# Reshaping a nanobody against a Deinococcus acetyltransferase

The surface this nanobody covers on its target, a GCN5-related N-acetyltransferase from Deinococcus, combines exposed hydrophobic side chains with several acidic ones, spread over loops, strands and short stretches of helix. All structures and binding effects here are computed, and only experiments could confirm them.

Target sequence: MTERFAAPPLASPLRWTSGDPAAAALVLQATARSVLERGHPELWPHETLTVAALAQDYPAEGWHIAWQGEQPVGCFVLMDPDPVFWAEKPAGEALYLHKLAVHPLAQGQELNRALLARAEQLTREADRRWLRLDTDVTRPKLQAIYTGFGFTAVDRQQVMGFEVFRYQKEV

Starting nanobody: EVQLVESGGGLVQPGGSLRLSCAASGGTFSFYITGWFRQAPGKEREFVAAIDQSRGKTAYADSVKGRFTISADNSKNTAYLQMNSLKPEDTAVYYCAKSNGYGRYDWGQGTLVTVSS

The two are predicted to dock like this:
Amino acid sequence: MTERFAAPPLASPLRWTSGDPAAAALVLQATARSVLERGHPELWPHETLTVAALAQDYPAEGWHIAWQGEQPVGCFVLMDPDPVFWAEKPAGEALYLHKLAVHPLAQGQELNRALLARAEQLTREADRRWLRLDTDVTRPKLQAIYTGFGFTAVDRQQVMGFEVFRYQKEV
Amino acid sequence: EVQLVESGGGLVQPGGSLRLSCAASGGTFSFYITGWFRQAPGKEREFVAAIDQSRGKTAYADSVKGRFTISADNSKNTAYLQMNSLKPEDTAVYYCAKSNGYGRYDWGQGTLVTVSS
Repeated sequence: MTERFAAPPLASPLRWTSGDPAAAALVLQATARSVLERGHPELWPHETLTVAALAQDYPAEGWHIAWQGEQPVGCFVLMDPDPVFWAEKPAGEALYLHKLAVHPLAQGQELNRALLARAEQLTREADRRWLRLDTDVTRPKLQAIYTGFGFTAVDRQQVMGFEVFRYQKEV
Repeated sequence: EVQLVESGGGLVQPGGSLRLSCAASGGTFSFYITGWFRQAPGKEREFVAAIDQSRGKTAYADSVKGRFTISADNSKNTAYLQMNSLKPEDTAVYYCAKSNGYGRYDWGQGTLVTVSS
């Protein structure tokens, strides 16, 4: 009990920055390390979480970081299009959310909601009708987070044996 | 355009192992899903394994679970299929495939695996 490091409480509004895959890498790497240290299967291979890999895989300007003081506490990336699980949709109607993560030192359902609320605001500011994402069909806790935030299930989609539920929210 | 080159096929005895490689050029490797399919004589091409590195997911056909392992090395733009405990029914031409962003796949030319005594 006393050996566990408690996350600091949310005492003030979050500070947001964008276009910073290096800060995103810090959050994502800490999250992936925490999952492994707790004895769970690897969430993301560490080689995909380097600054170079994230900048290669996702548009740099699409990264968004939440801060408490100088501590990055959360991240996500928004992009358009999503050529893997939303391949049939034209560009321009949505932003696609990936890599949503809360730093282990700030874990909590309210920070997840703050990250989703920010993504929704950014989608609206970009004059897009939809915020979209996909999640593994075997992850009911994630599915519940998205429906609890107001996302609507669209369908089930499959690519090469990977099966996801697709979700969207009109913003 | 992405070009895919398979290697590592050959003749192996039952119970043996082979490692197939799929080297990709001309594209972003980790963003897209990369997979292996196989086609035995007289049969339709069937799914074997796939990896989605950006999401940290793998998928396997039931017939190969526990025996085959897919992996990738982004520094070499290469995916691998480790095939252990090979059986005669694994004999096939193995094809690498990569999703190309329009619900279509880019395919390699294939590499022959023969499991026979």

Numbering runs sequentially along each chain, not by an antibody scheme. Each design alters the working design, the best nanobody so far, and is compared with it.

## I33P

Would I33P likely compromise the nanobody's hold on the target? Unlikely; the predicted hold stays about the same. In CDR1, Ile33 lies against target Val84, Phe85, Val159, Met160 and Phe162, whereas proline keeps only Val84. New contacts elsewhere, including binder Thr28 with target Asp57, may compensate. Ile33 stays.

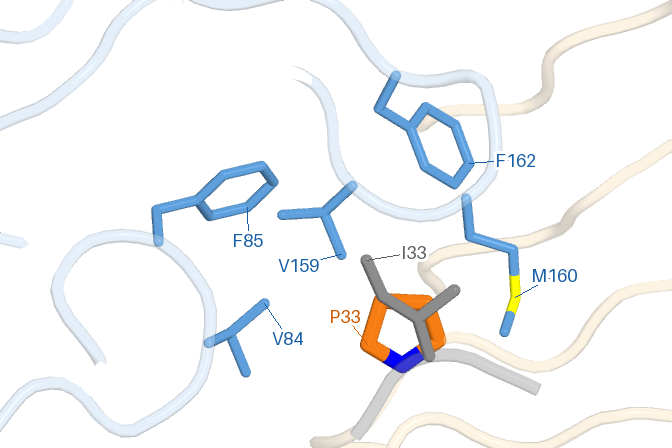
I33P beside target Val84, Phe85, Met160 and Phe162, with the old side chain gray, the new one orange and target residues blue. Here and below, any dashes link polar atoms that lie close in one sampled model; the text follows the consensus of the predictions, so the two can differ.

## S54G/R55K/A59P

Does binding survive S54G/R55K/A59P intact? No, it is predicted to weaken sharply, with no reliable bound arrangement. In the starting CDR2, Ser54's backbone hydrogen-bonds to target Lys99, and Ala59 touches target Phe162. Binder Arg55 rests on target Phe85, hydrogen-bonds to His98 and forms a salt bridge with Asp134. Lysine keeps the charge but lacks arginine's flat, hydrogen-bonding tip, though any of these changes could be responsible. None is kept.

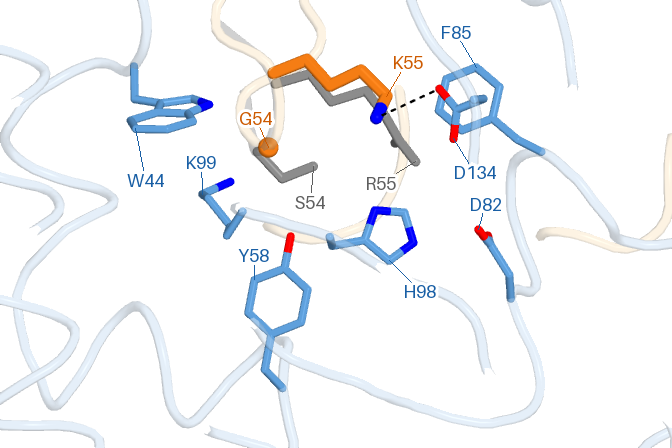
R55K and S54G near target Phe85, His98, Lys99 and Asp134.

## T28H/K57V/G101I

Assuming T28H/K57V/G101I were built, would it outbind the working design? Probably not; it should fall far short, and its placement is uncertain. Binder Thr28 in CDR1 and Gly101 in CDR3 only graze the target. Lys57 in CDR2 lies against target Phe162 and pairs with Asp136, although the like-charged Arg139 is nearby. Valine cannot make that salt bridge, one plausible cost among several. The working design stands.

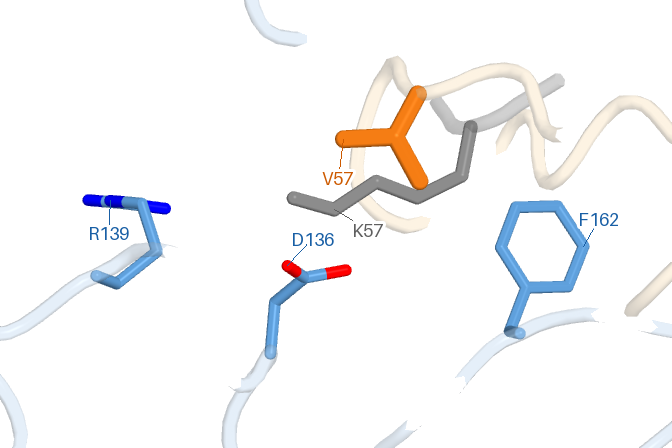
K57V near target Asp136, Arg139 and Phe162.

## S30G/Y102L

Is S30G/Y102L likely to loosen the nanobody's grip? No, the predicted grip tightens. Replacing Ser30 in CDR1 gives up a hydrogen bond to target Asp57. In CDR3, Tyr102 skims target Pro83 and Ala87, and leucine skims only Ala87. Meanwhile, binder Phe31 gains contact with target His98, perhaps because a flexible glycine next door lets it settle. Neither change can be credited alone, and both enter the working design.

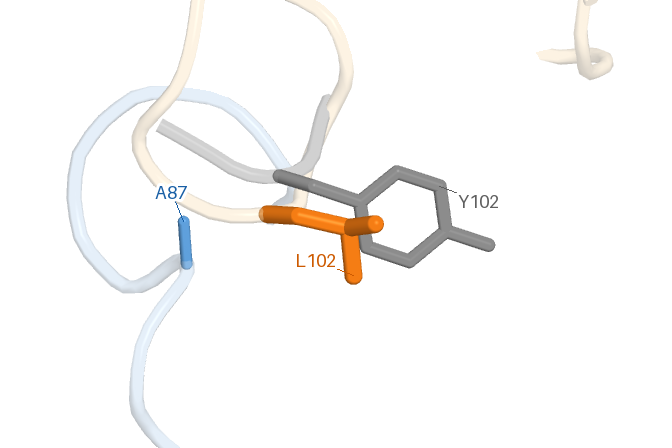
Y102L beside target Ala87.

## F29Y/A50T/R55W

Does binding come through F29Y/A50T/R55W unharmed? No, the prediction is far weaker, with no dependable bound structure. Binder Phe29 in CDR1 hardly meets the target, but Ala50 in CDR2 sits against target Met160 and Phe162, where threonine may be too large or polar. At binder position 55, tryptophan cannot replace arginine's salt bridge to target Asp134. All are discarded.

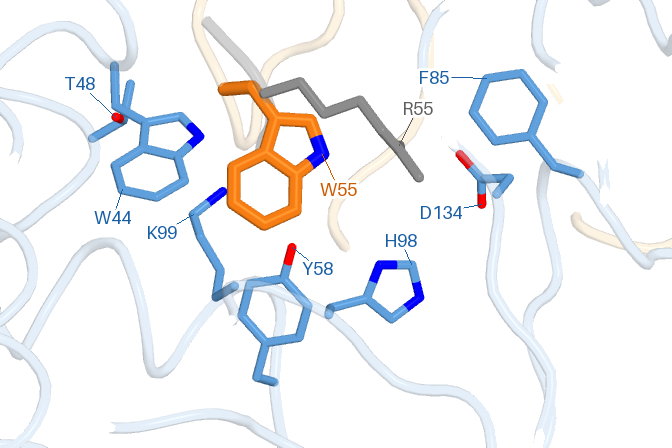
R55W laid onto the earlier design's pose, near target Phe85, His98 and Asp134.

## F29Y/D52G/L102Q

If F29Y/D52G/L102Q were made, would it beat the working design? Probably not; predicted binding is much poorer. Binder positions 29 and 102 remain marginal contacts. In CDR2, Asp52 lies against target Phe162, which glycine scarcely reaches. Binder Arg55 also loses target Phe85 and its salt bridge to Asp134, suggesting that the loop shifts, possibly loosened by the glycine. The changes are dropped.

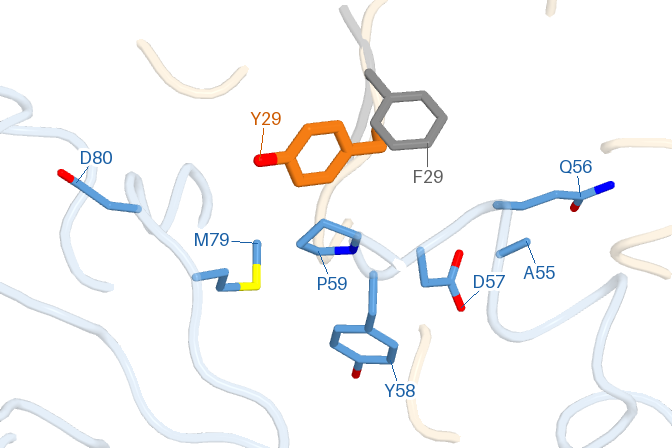
F29Y near target Ala55, Gln56, Asp57 and Tyr58.

## G35Q/T58L/G101V

Would G35Q/T58L/G101V compromise the hold? Very likely, and severely; no convincing complex is predicted. Binder Gly35 (CDR1), Thr58 (CDR2) and Gly101 (CDR3) only brush the target, at Met160, Phe162 and the Pro83 loop respectively. Such light contacts do not explain the loss, though larger side chains at the glycines could crowd their surroundings or distort the backbone. Nothing carries forward.

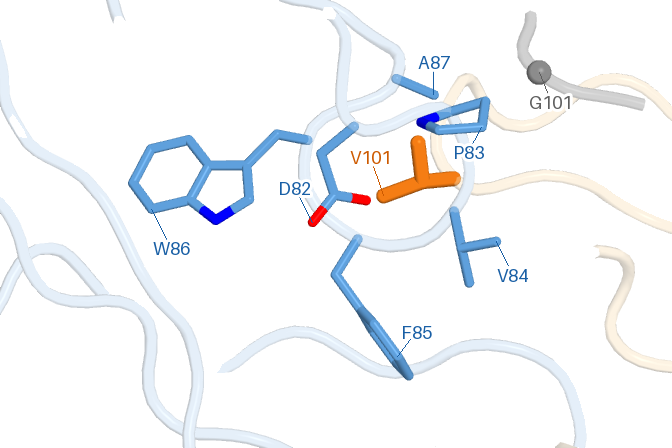
G101V laid onto the earlier design's pose, beside target Pro83, Val84 and Ala87.

## F29Y/R55P/K98T

Does binding withstand F29Y/R55P/K98T? No, it is expected to fall steeply, and the nanobody cannot be placed reliably. Binder Phe29 and CDR3's Lys98 have little direct contact to lose. Proline, however, removes the Arg55 side chain that engages target Phe85 and Asp134, and restricts the CDR2 backbone. That is a plausible cause, though not an isolated one. The working design is unchanged.

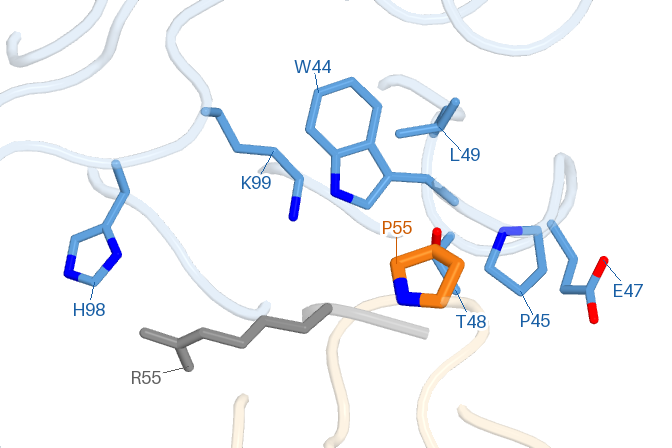
R55P laid onto the earlier design's pose, near target Trp44, His98 and Lys99.

## D52S

Would a nanobody built with D52S outdo the working design? Most likely, yes. Serine keeps this CDR2 position's contact with target Phe162. Binder Tyr32 gains contact with target Pro83, while framework Phe47 loses target Gly161. A small, neutral side chain may suit this aromatic neighbor better than a charged one, while offering contact and backbone restraint that the earlier glycine lacked. D52S is kept.

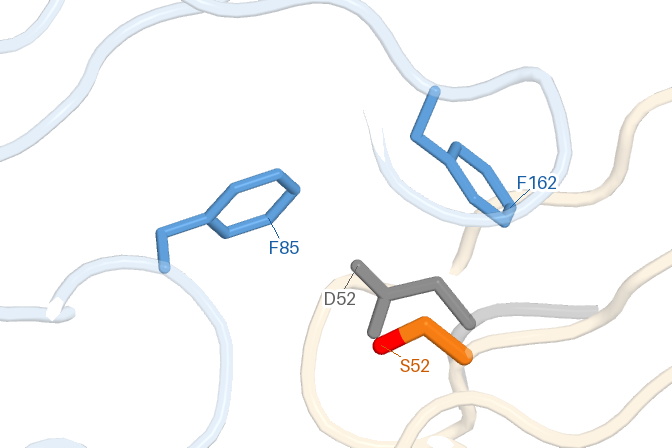
D52S beside target Phe85 and Phe162.

## Y32M/G56F

Is Y32M/G56F likely to weaken the hold? Yes, the predicted hold is weaker. In CDR1, methionine keeps Tyr32's contact with target Pro83 and adds Val84. In CDR2, phenylalanine replaces a glycine that hardly reaches the target, and presses against target Trp44, Pro45, Thr48, Leu49 and Lys99. The added contact does not explain the decline, although the ring may fit awkwardly. Neither change stays.

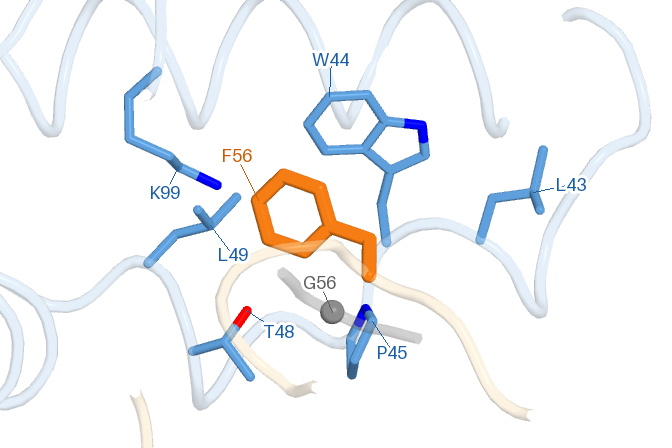
G56F among target Trp44, Pro45, Thr48, Leu49 and Lys99.

## F31Y

Does binding survive F31Y intact? Yes, it is predicted to be about the same. Binder Phe31 nestles among target Tyr58, Met79, Asp82, Pro83, Val84 and His98. Tyrosine keeps these neighbors, adds target Asp57 and hydrogen-bonds to Asp82 and His98. Those bonds may merely repay the cost of taking its hydroxyl out of water. The working design retains Phe31.

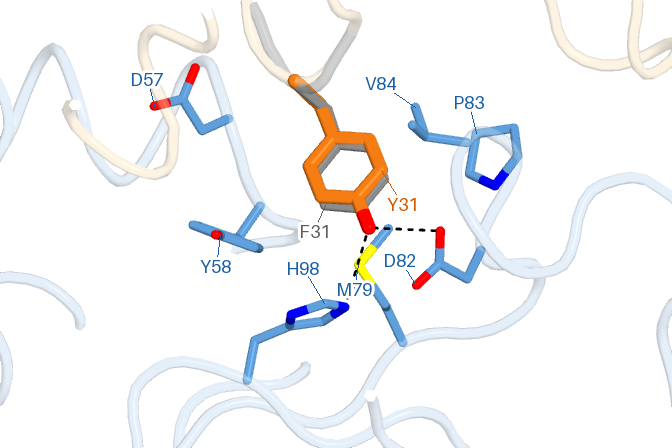
F31Y among target Tyr58, Met79, Asp82, Pro83 and His98.

## G56A/Y105K

Assuming G56A/Y105K were built, would it bind better than the working design? Probably not; it should trail by a wide margin. Like glycine, alanine at binder position 56 only skims the target. In CDR3, lysine still touches target Met160, but offers that hydrophobic side chain a charged, flexible partner instead of tyrosine's ring. Binder Phe31 loses target Asp82 and His98, and binder Leu102 loses target Phe85, hinting at a wider shift. Both changes are set aside.

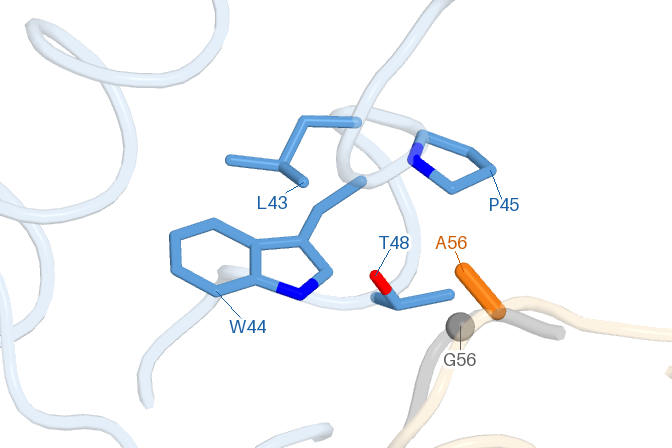
G56A near target Leu43, Trp44, Pro45 and Thr48.

## F31I/I33V/Y105F

Would F31I/I33V/Y105F undermine the grip? Yes, the predicted loss is large. Isoleucine at binder position 31 keeps only target Met79 from the pocket that phenylalanine fills. Binder Val33 no longer reaches target Phe85, while binder Phe105 still meets target Met160. Since tyrosine is tolerated at 31 and proline at 33, losing the ring at 31 is the likeliest explanation, though unproven. None is adopted.

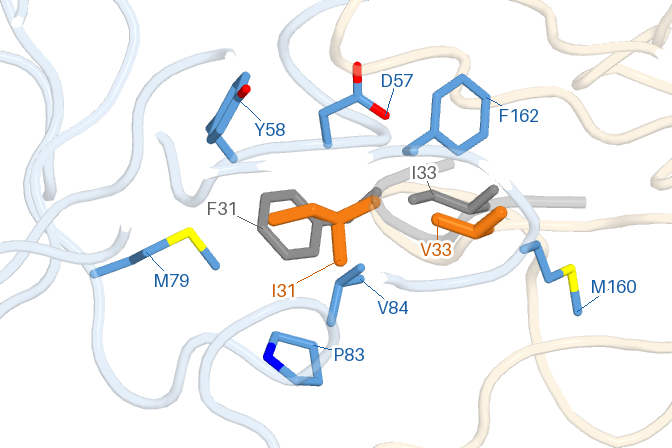
F31I and I33V near target Tyr58, Met79, Val84, Met160 and Phe162.

## T34V/I51T/G56Q

Does binding hold up under T34V/I51T/G56Q? Yes, and it is predicted to improve. Binder positions 34 (CDR1) and 51 (CDR2) hardly touch the target before or after. The binder's new Gln56 lies against target Trp44 and hydrogen-bonds to Lys99, combining reach and polarity as neither alanine nor phenylalanine can. Nearby, binder Gln53 gains hydrogen bonds to target Gln56, Asp57 and the backbone of Ala53. Credit cannot be divided, and all three changes join the working design.

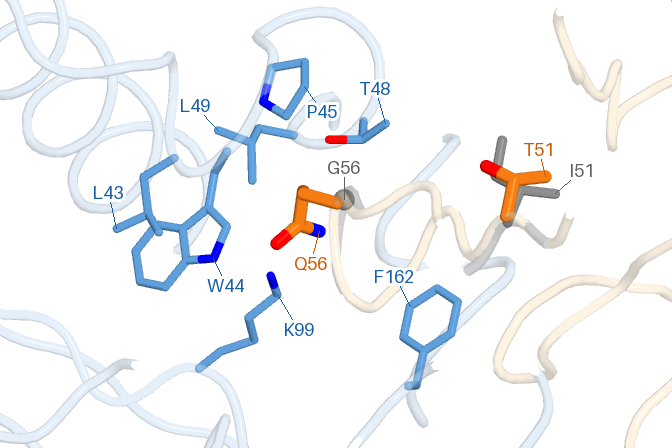
G56Q and I51T with target Trp44, Lys99 and Phe162.

## Y32G/L102F

If Y32G/L102F were made, would it surpass the working design? Probably not; predicted binding is far weaker. Binder Tyr32 covers target Pro83 and Val84, whereas glycine only grazes Val84. Binder Leu102 by now rests on target Phe85 and Gln157, but phenylalanine merely brushes Pro83, Ala87 and Glu88. Both positions lose packing, and binder Gln53 loses its hydrogen bond to target Gln56, probably outweighing a new backbone bond from binder Phe31 to target Asp57. The changes are dropped.

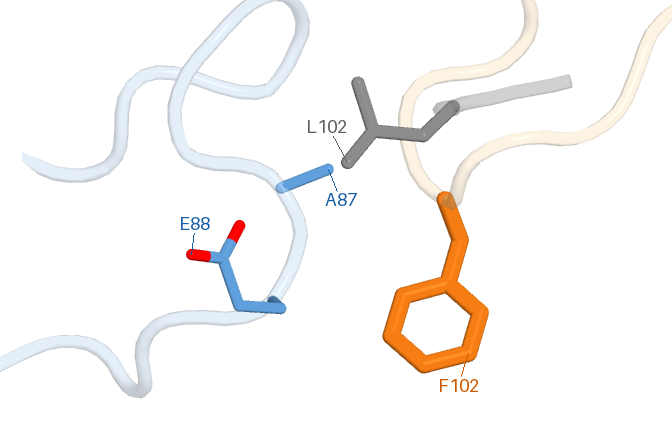
L102F near target Ala87 and Glu88, with the old binder laid onto the new pose.

## What the predictions favor

The best design carries S30G/T34V/I51T/D52S/G56Q/Y102L. It is predicted to bind far better than the starting nanobody, with a confidently modelled interface.

Final nanobody: EVQLVESGGGLVQPGGSLRLSCAASGGTFGFYIVGWFRQAPGKEREFVAATSQSRQKTAYADSVKGRFTISADNSKNTAYLQMNSLKPEDTAVYYCAKSNGLGRYDWGQGTLVTVSS

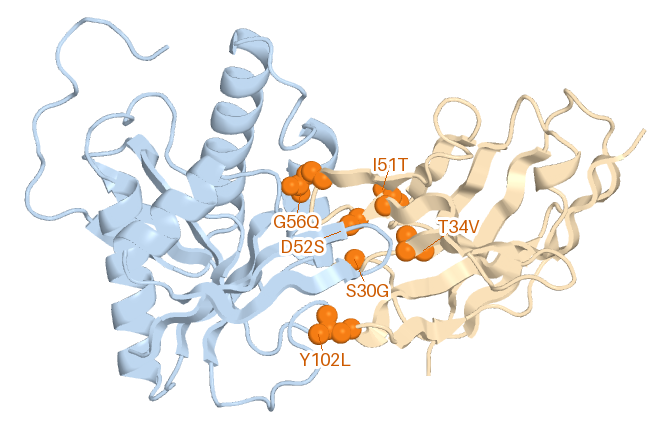
The final complex, with the target pale blue, the binder pale orange and side chains that differ from the start as orange spheres.

The predictions favor an aromatic ring at binder position 31, in the pocket around target Tyr58, Met79 and His98. Binder Tyr32, Ile33 and Leu102 cover the hydrophobic patch at target Pro83, Val84 and Phe85, although position 33 tolerates proline. Binder Phe37, Phe47, Ala50 and Tyr105 surround target Met160.

In CDR2, the favored pattern is a small, neutral serine at 52 against target Phe162, with Arg55 and Lys57 pairing with target Asp134 and Asp136. Glutamines at binder positions 53 and 56 supply hydrogen bonds, notably to target Asp57 and Lys99.

The main things to avoid appear to be replacing binder Arg55 or Lys57, removing the ring at 31, and adding bulk at Gly101, whose backbone hydrogen-bonds to that of target Pro83 in the final model. These cautions are inferences from combined changes. Extra contacts or hydrogen bonds alone do not guarantee better predicted binding.